# Designing an antibody against a bacterial transporter-associated domain-containing protein

The target is a bacterial transporter-associated domain-containing protein, possibly a single domain of it: MEQAIGATGEEGLKPDDRFITLDANTFELDAALSIEDANDRLELGIPDGDYQTIAGFLLDQLQRLPKVGDRVRLGPVRFQIIEMDGNKIIRVRARRRVTSQKAAPTL

The starting antibody Fv, numbered sequentially along each chain: VH: QVQLVQSGAEVKETGESLNISCKVSGNSFKNKWISWVRQMPGNGLEWMGRIRLDDSDANYRPSFQGHVTISADKSTSTAYLQWRSLKASDTAMYYCARFQLRFDGGDLPTLIEVIWGQGTMVTVSS VL: EIVMTQSPLTLPVTPGAPASISCRSSQSLLNYYGINFLDWYLQKPGQSPQLLIYLASNRASGVPDRFSGSGSGTDFTLKISRVEAEDVGVYYCMQLYDGIDFGQGTRLEIK

This is the structural model for those sequences.
């Protein structure tokens, strides 16, 4: 992904496409991405729990076997399952809702 | 430690409304599903539907859709089962229950947490 | 909805004898990772149901080792190696693969 410097060991993350930034607030994630990495890199705010990955978090929230298109909301972040292999969650789209960071006079 | 405490037994007549409750005690109300299960006299267990307490997202077994309303009050950690107009066939024991899949350090559930309420007997006379 | 079918529906057993209860589902409860989403519950007279076996073969905490679960996919079995008087009640299988569905129940009796 980063053509100039993306493959070098500057960051402890793997060189693969475990997450892809679609825009400032929209990401596509490998569901096997760890909660720690997701929170550190993308500031998703996923709470600690018995699970270790995005897939585990989504299963915990849904409490049923997931399907493509299933959505989970976590505050300003919405997750949607976009790819499954059988019953395994493969890829997920995360979108953070934009709120005004700059204090509006009325806010 | 989560406990499910249900409201007391009810004796009603056909056509009356009813609201029975299931209070989740303990400190775990977020992202928690509570199921309602019916057991008619002499019969087995029937899952009716479930609700997530923190946002009131409800799922119903199709045969119960439109016949009961499942709702929640997040501020009191309470789930409700409601009838607008009771029928004699609504006579049953009603349980609330929590079926929570849990993970053991991986991305797959390997455990389940199960908690049952004590039951609410509802008797509807004609 | 997944149809859960138990047999037998009534199971008279001599004290100390083994017992076996069958549960069949209308579709597979086995997921991609090899997990079977099936539980077994016992409801003793006058009590709420209690978990015996979870995810097909795992005994719940406090459940005696005379209880065991086996099977995969669509066919599951609960076995009691030596039935005791305290085992009287109604046994239910329950799927949690897609929604929740119970079997009809098997009433275990001492004869």
């Amino acid at each position: 992904m980063e053509q100039a410097i993306g493959a070098t060991g500057e960051e402890g993350l793997k060189p693969d496409d475990r997450f892809i930034t679609l825009d400032a607030n929209t990401f596509e994630l490998d569901a096997a991405l760890s909660i720690e990495d997701a929170n550190d890199r993308l500031e998703l705010g996923i709470p600690d729990g018995d699970y270790q990955t995005i897939a585990g978090f989504l299963l915990d929230q849904l409490q049923r076997l997931p399907k493509v298109g299933d959505r989970v909301r976590l505050g300003p972040v919405r997750f949607q399952i976009i790819e499954m292999d059988g019953n395994k969650i493969i890829r997920v789209r995360a979108r953070r809702r934009v709120t005004s960071q700059k204090a509006a006079p009325t806010l | 430690q989560v406990q499910l405490v249900q409201s007391g037994a009810e004796v009603k007549e056909t056509g009356e409304s009813l609201n029975i409750s299931c209070k989740v005690s303990g400190n775990s109300f977020k992202n928690k599903w509570i199921s309602w299960v019916r057991q008619m006299p002499g019969n087995g267990l029937e899952w009716m539907g479930r609700i997530r307490l923190d946002d009131s997202d409800a799922n119903y077994r199709p045969s119960f859709q439109g016949h009961v309303t499942i709702s929640a009050d997040k501020s009191t950690s309470t789930a409700y089962l409601q009838w607008r107009s009771l029928k004699a066939s609504d006579t049953a024991m009603y349980y609330c229950a929590r079926f929570q899949l849990r993970f053991d350090g991986g991305d797959l559930p390997t455990l389940i947490e199960v908690i049952w309420g004590q039951g609410t007997m509802v008797t509807v006379s004609s | 909805e997944i149809v859960m079918t138990q047999s037998p529906l009534t199971l008279p057993v001599t004290p100390g004898a083994p017992a076996s209860i069958s549960c069949r589902s209308s579709q597979s409860l086995l997921n991609y990772y090899g997990i079977n989403f099936l539980d077994w519950y016992l409801q003793k007279p006058g009590q709420s149901p209690q978990l015996l076996i979870y995810l097909a073969s795992n005994r719940a905490s406090g459940v005696p080792d005379r209880f065991s679960g086996s099977g995969s996919g669509t066919d599951f079995t609960l076995k009691i190696s030596r039935v005791e008087a305290e085992d009287v009640g109604v046994y239910y299988c329950m799927q949690l693969y897609d929604g929740i569905d119970f079997g009809q129940g098997t009433r275990l009796e001492i004869k």

Every structure and outcome here comes from computation, and none has been confirmed by experiment.

## Heavy-chain L101F/D107G

Heavy-chain L101F/D107G is predicted to diminish binding. In the starting CDR-H3, L101 hydrogen-bonds through its backbone to target Q63, and D107 rests against target T53. One replacement adds bulk and the other removes a side chain, so either could unsettle the loop, but the mutant cannot be placed reliably enough to tell.

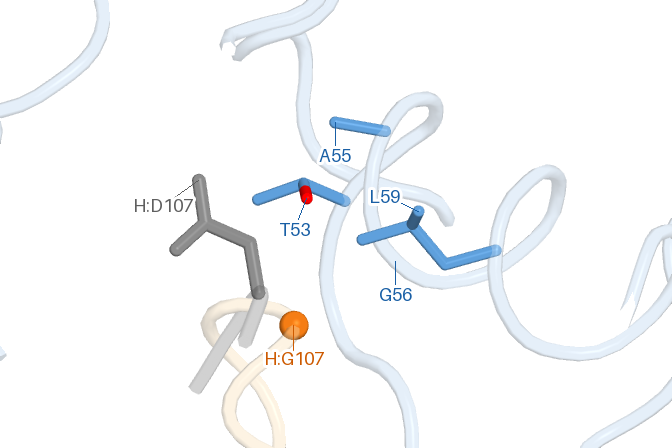
Heavy-chain D107G near target T53, A55, G56 and L59, with the old side chain gray, the new one orange and target residues blue. Only one of the repeated predictions is pictured each time, with dashes for its possible hydrogen bonds; a bond that most other predictions lack is treated as absent in the text.

## Heavy-chain F103E and light-chain N31H

With heavy-chain F103E and light-chain N31H, predicted affinity falls sharply. F103 lies against target D50, L59 and D60, while N31, in CDR-L1, only grazes target N87. The mutant's placement is uncertain, but a glutamate between two aspartates plausibly brings repulsion and gives up nonpolar contact with the leucine.

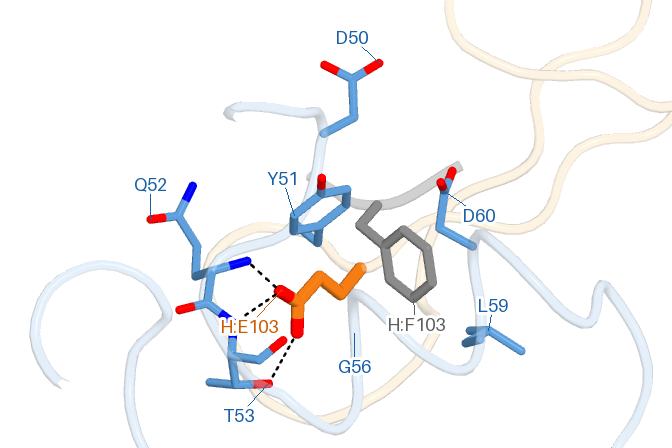
Heavy-chain F103E with target D50, L59, D60 and their neighbors.

## Heavy-chain G106S and light-chain Y32S

Heavy-chain G106S with light-chain Y32S leaves predicted affinity essentially unchanged. Like the glycine, the serine in CDR-H3 only brushes the target loop around D50 and Y51. In CDR-L1, the tyrosine's contact with target K88 gives way to a hydrogen bond from the serine's backbone to target N87, perhaps an even trade.

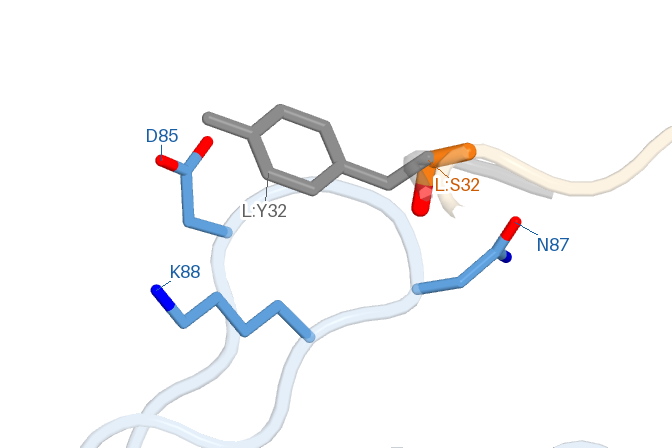
Light-chain Y32S beside target D85, N87 and K88.

## Heavy-chain Q100I/L101H

The calculation strongly disfavors heavy-chain Q100I/L101H. Both original residues meet target Q63, Q100 by close contact and L101 by its backbone hydrogen bond. No dependable binding geometry emerges. Backbone bonds need precise alignment, and a branched isoleucine next to a polar histidine may disturb it.

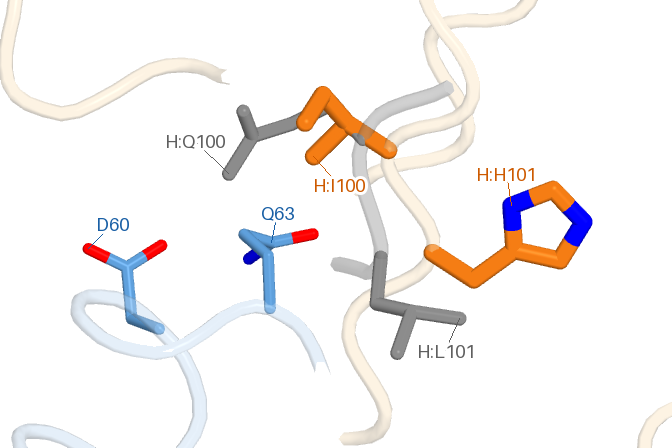
Heavy-chain Q100I/L101H, laid onto the earlier design's pose, with target D60 and Q63.

## Heavy-chain R50N/D107G

Predicted affinity is lower for heavy-chain R50N/D107G. R50, in CDR-H2, hydrogen-bonds to the backbone of target L62 and Q63, despite the like charge of target R64 nearby. Asparagine removes that charge but is probably too short to keep the bonds. The modelled complex is unreliable, and D107G, which removes the side chain against target T53, may share the blame.

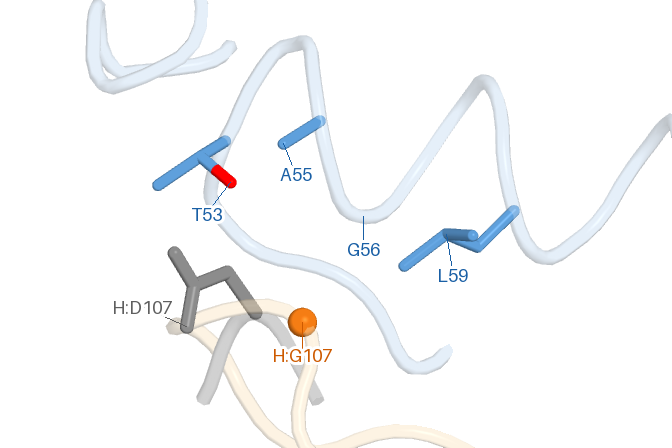
Heavy-chain D107G near target T53, A55, G56 and L59.

## Heavy-chain R52K and light-chain Y32N

The calculation is indifferent to heavy-chain R52K with light-chain Y32N. In CDR-H2, the arginine hydrogen-bonds to the backbone of target Q61, and the lysine bonds to its side chain instead. The asparagine trades contact with target K88 for contact with N87 and a hydrogen bond to the backbone of D85. Heavy-chain W33 also gains contact with target L62. These exchanges seem to balance, and the starting sequence remains the best design so far.

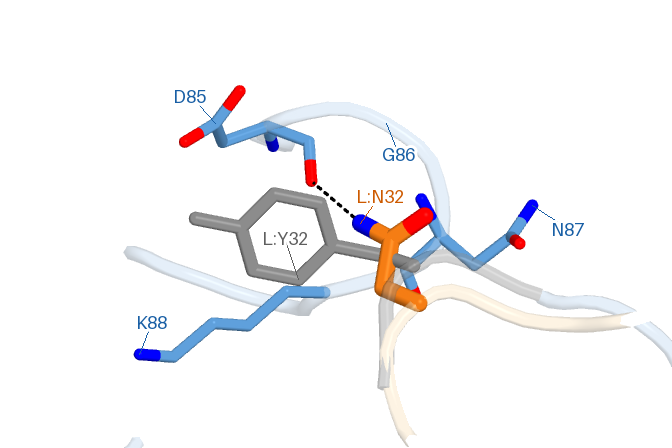
Light-chain Y32N with target D85, G86, N87 and K88.

## Heavy-chain L101H/F103R

Heavy-chain L101H/F103R lowers predicted affinity. Arginine might seem suited to target D50 and D60, but it replaces a ring that also covers target L59, while histidine again alters the residue bonded to target Q63. The mutant has no trustworthy placement, so we cannot separate the effects.

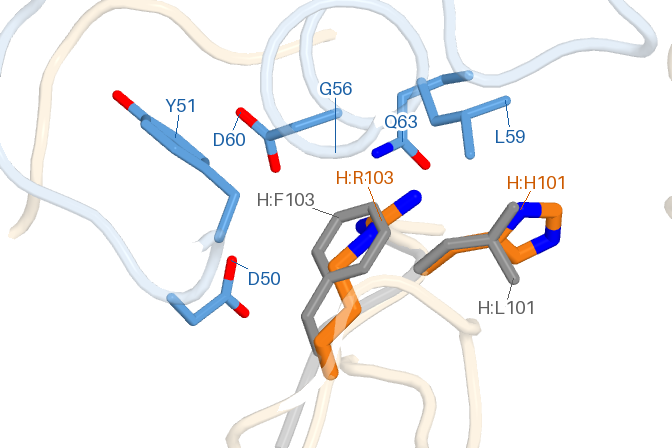
Heavy-chain L101H/F103R with target D50, L59, D60, Q63 and their neighbors.

## Heavy-chain G106D and light-chain L30S

Heavy-chain G106D with light-chain L30S is predicted to boost binding. Where the glycine only skims the target, the aspartate forms a salt bridge with target K88, hydrogen-bonds to T53, sits against A55 and makes a backbone-to-backbone bond with G56. In CDR-L1, L30S gives up just a faint contact with target N87.

The antibody shifts: heavy-chain Q100 gains a hydrogen bond to the backbone of target D60, while heavy-chain F103 leaves target D50 and heavy-chain D107 leaves target T53. The aspartate is the likelier contributor, though it is not tested alone. Both replacements carry forward.

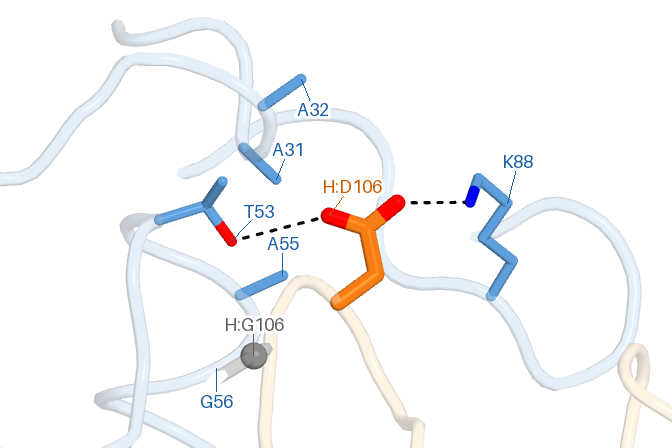
Heavy-chain G106D, with the old binder laid onto the new pose, near target T53, A55, G56 and K88.

## Heavy-chain L101Q and light-chain Y97D

Against this new best design so far, predicted affinity drops steeply for heavy-chain L101Q with light-chain Y97D. Y97, in CDR-L3, covers target L65 and hydrogen-bonds to N87, and a short, charged aspartate is a poor match for that leucine. Glutamine could in principle keep L101's backbone bond to target Q63, but the mutant's position is too uncertain to check.

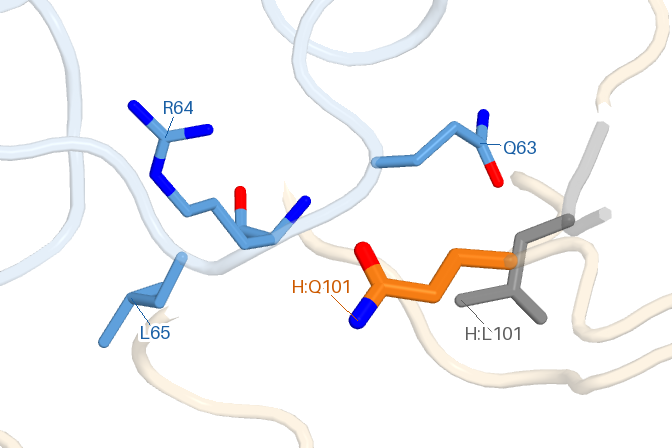
Heavy-chain L101Q beside target Q63, R64 and L65.

## Heavy-chain R52K/D107F

Predicted affinity rises substantially with heavy-chain R52K/D107F. D107 by now makes only glancing contacts, whereas the phenylalanine nestles against target L59, R64, L65, P66 and N87. This largely nonpolar patch should suit a ring much better than a carboxylate. K52 keeps the bond to the backbone of target Q61 and adds one to its side chain.

Elsewhere in the heavy chain, N31 gains a hydrogen bond to target Q61 and D104 a backbone bond with target Q52, while D106 loses its bonds to target T53 and G56. R52K appeared earlier in a neutral pair, which points to the phenylalanine without proving it. We keep both.

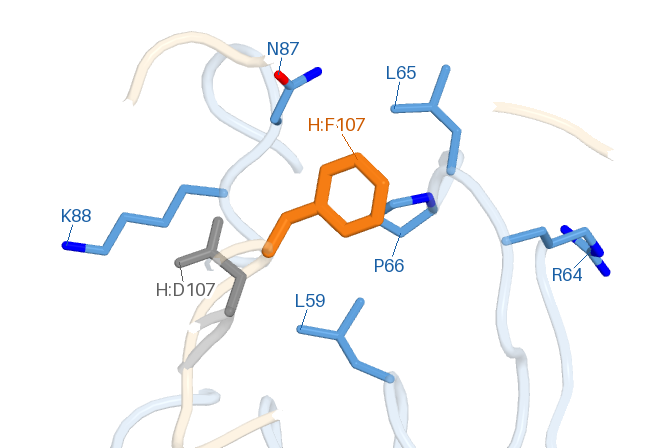
Heavy-chain D107F among target L59, R64, L65, P66, N87 and K88.

## Heavy-chain K30T and light-chain N31D

Predicted affinity holds steady with heavy-chain K30T and light-chain N31D. Neither residue at the CDR-H1 position engages the target consistently. The aspartate turns a faint touch on target N87 into a hydrogen bond and also contacts L65. However, the antibody shifts, and as heavy-chain D106 gains contacts with target Y51, Q52 and T53, heavy-chain N31, D104 and G105 lose hydrogen bonds. Gains and losses apparently cancel, and neither replacement is kept.

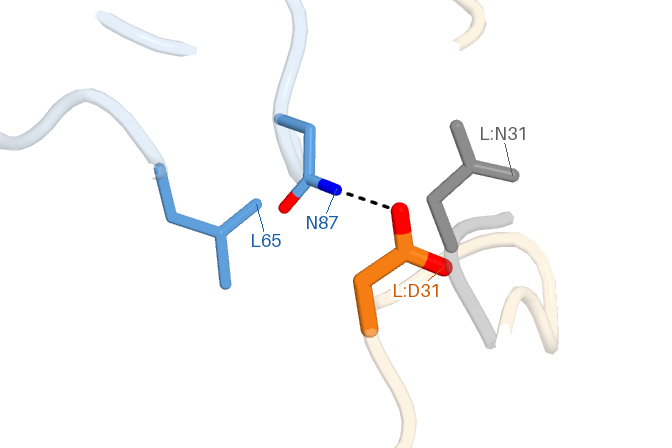
Light-chain N31D with target L65 and N87.

## Heavy-chain D104Y and light-chain G99L

Heavy-chain D104Y with light-chain G99L is favored by the calculation. The tyrosine retains the backbone bond with target Q52 and adds contact against that residue. In CDR-L3, the leucine lies against target R64, which the glycine scarcely reaches.

Heavy-chain F103 gains a backbone bond with target Y51, light-chain Y97 a hydrogen bond to target N87, and light-chain D98 a salt bridge with target R64. Heavy-chain N31, K52 and Q100 give up some bonding to target Q61 and D60. Both larger side chains plausibly help by covering more surface, and this becomes the best design so far.

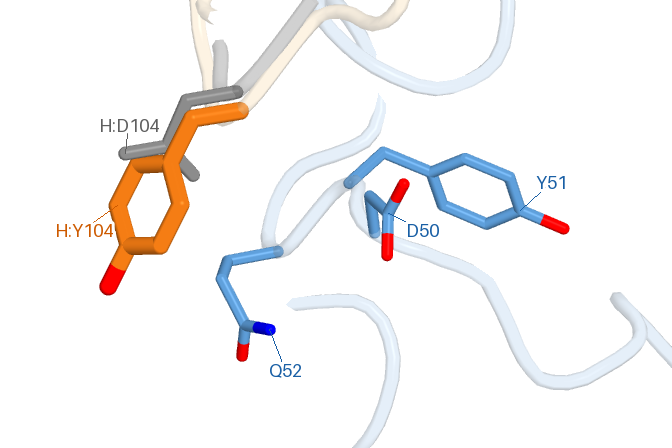
Heavy-chain D104Y beside target D50, Y51 and Q52.

## Heavy-chain R50S/D55V

Heavy-chain R50S/D55V is predicted to diminish binding severely. Serine loses R50's hydrogen bonds to the backbone of target L62 and Q63, the antibody shifts, and light-chain D98 loses its salt bridge with target R64. Heavy-chain position 55, also in CDR-H2, has no lasting contact before or after. As with R50N, shortening the arginine is the likely cost.

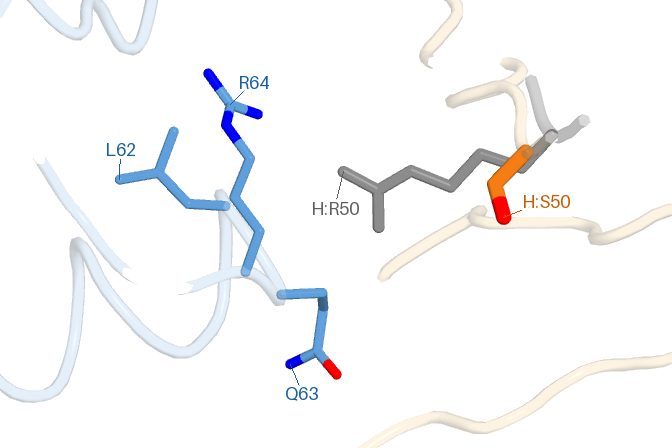
Heavy-chain R50S with target L62, Q63 and R64.

## Heavy-chain D55F/S56G

For heavy-chain D55F/S56G, predicted affinity stays about level. Neither original CDR-H2 residue holds onto the target, nor does the new glycine, but the phenylalanine reaches target R73. Heavy-chain K52 regains its bond to the backbone of target Q61, and light-chain Y32 settles against target N87 and K88. The contacts do not explain the lack of gain, and we leave both replacements behind.

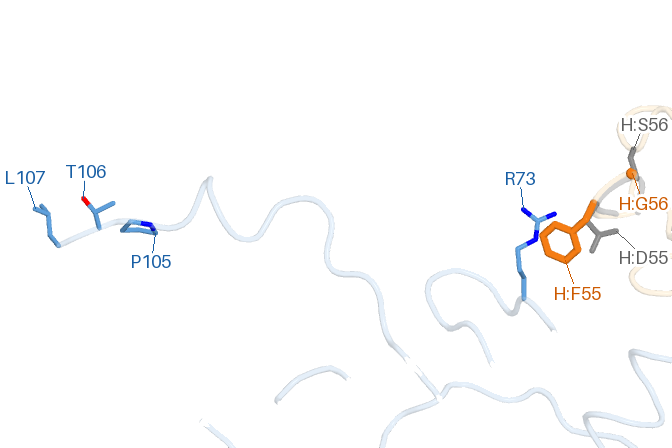
Heavy-chain D55F/S56G with target R73, P105, T106 and L107.

## The overall best design

The best design carries heavy-chain R52K/D104Y/G106D/D107F and light-chain L30S/G99L: VH: QVQLVQSGAEVKETGESLNISCKVSGNSFKNKWISWVRQMPGNGLEWMGRIKLDDSDANYRPSFQGHVTISADKSTSTAYLQWRSLKASDTAMYYCARFQLRFYGDFLPTLIEVIWGQGTMVTVSS VL: EIVMTQSPLTLPVTPGAPASISCRSSQSLSNYYGINFLDWYLQKPGQSPQLLIYLASNRASGVPDRFSGSGSGTDFTLKISRVEAEDVGVYYCMQLYDLIDFGQGTRLEIK

Its predicted affinity is far higher than that of the starting design, with moderate confidence in the modelled interface.

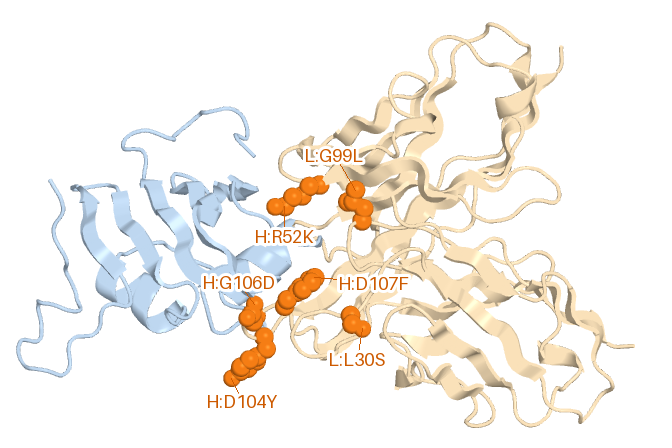
The final complex, with the target pale blue, the binder pale orange and side chains that differ from the start as orange spheres.

## What this target wants from a binder

Every replacement was tested in a pair, so individual roles are inferences. The predictions favor aromatic side chains on the target's nonpolar patch of L59, L65 and P66, supplied by heavy-chain F103 and F107 and light-chain Y97. They also favor added bulk at heavy-chain 104, against target Q52, and at light-chain 99, against target R64. Aspartates fit near the target's positive charges, with heavy-chain D106 by K88 and light-chain D98 by R64, while heavy-chain R102 pairs with target D50.

Hydrogen bonds appear to hold this arrangement in place. Heavy-chain R50 reaches the backbone of target L62 and Q63, lysine or arginine at heavy-chain 52 serves target Q61, and the CDR-H3 backbone bonds to target Y51, Q52, G56 and Q63.

The predictions argue against shortening heavy-chain R50, replacing heavy-chain Q100 or L101, putting glycine at heavy-chain 107, or placing a charge at heavy-chain 103 or light-chain 97. The changes tried at heavy-chain 30 and 56 and light-chain 32 appear tolerated but bring no predicted gain.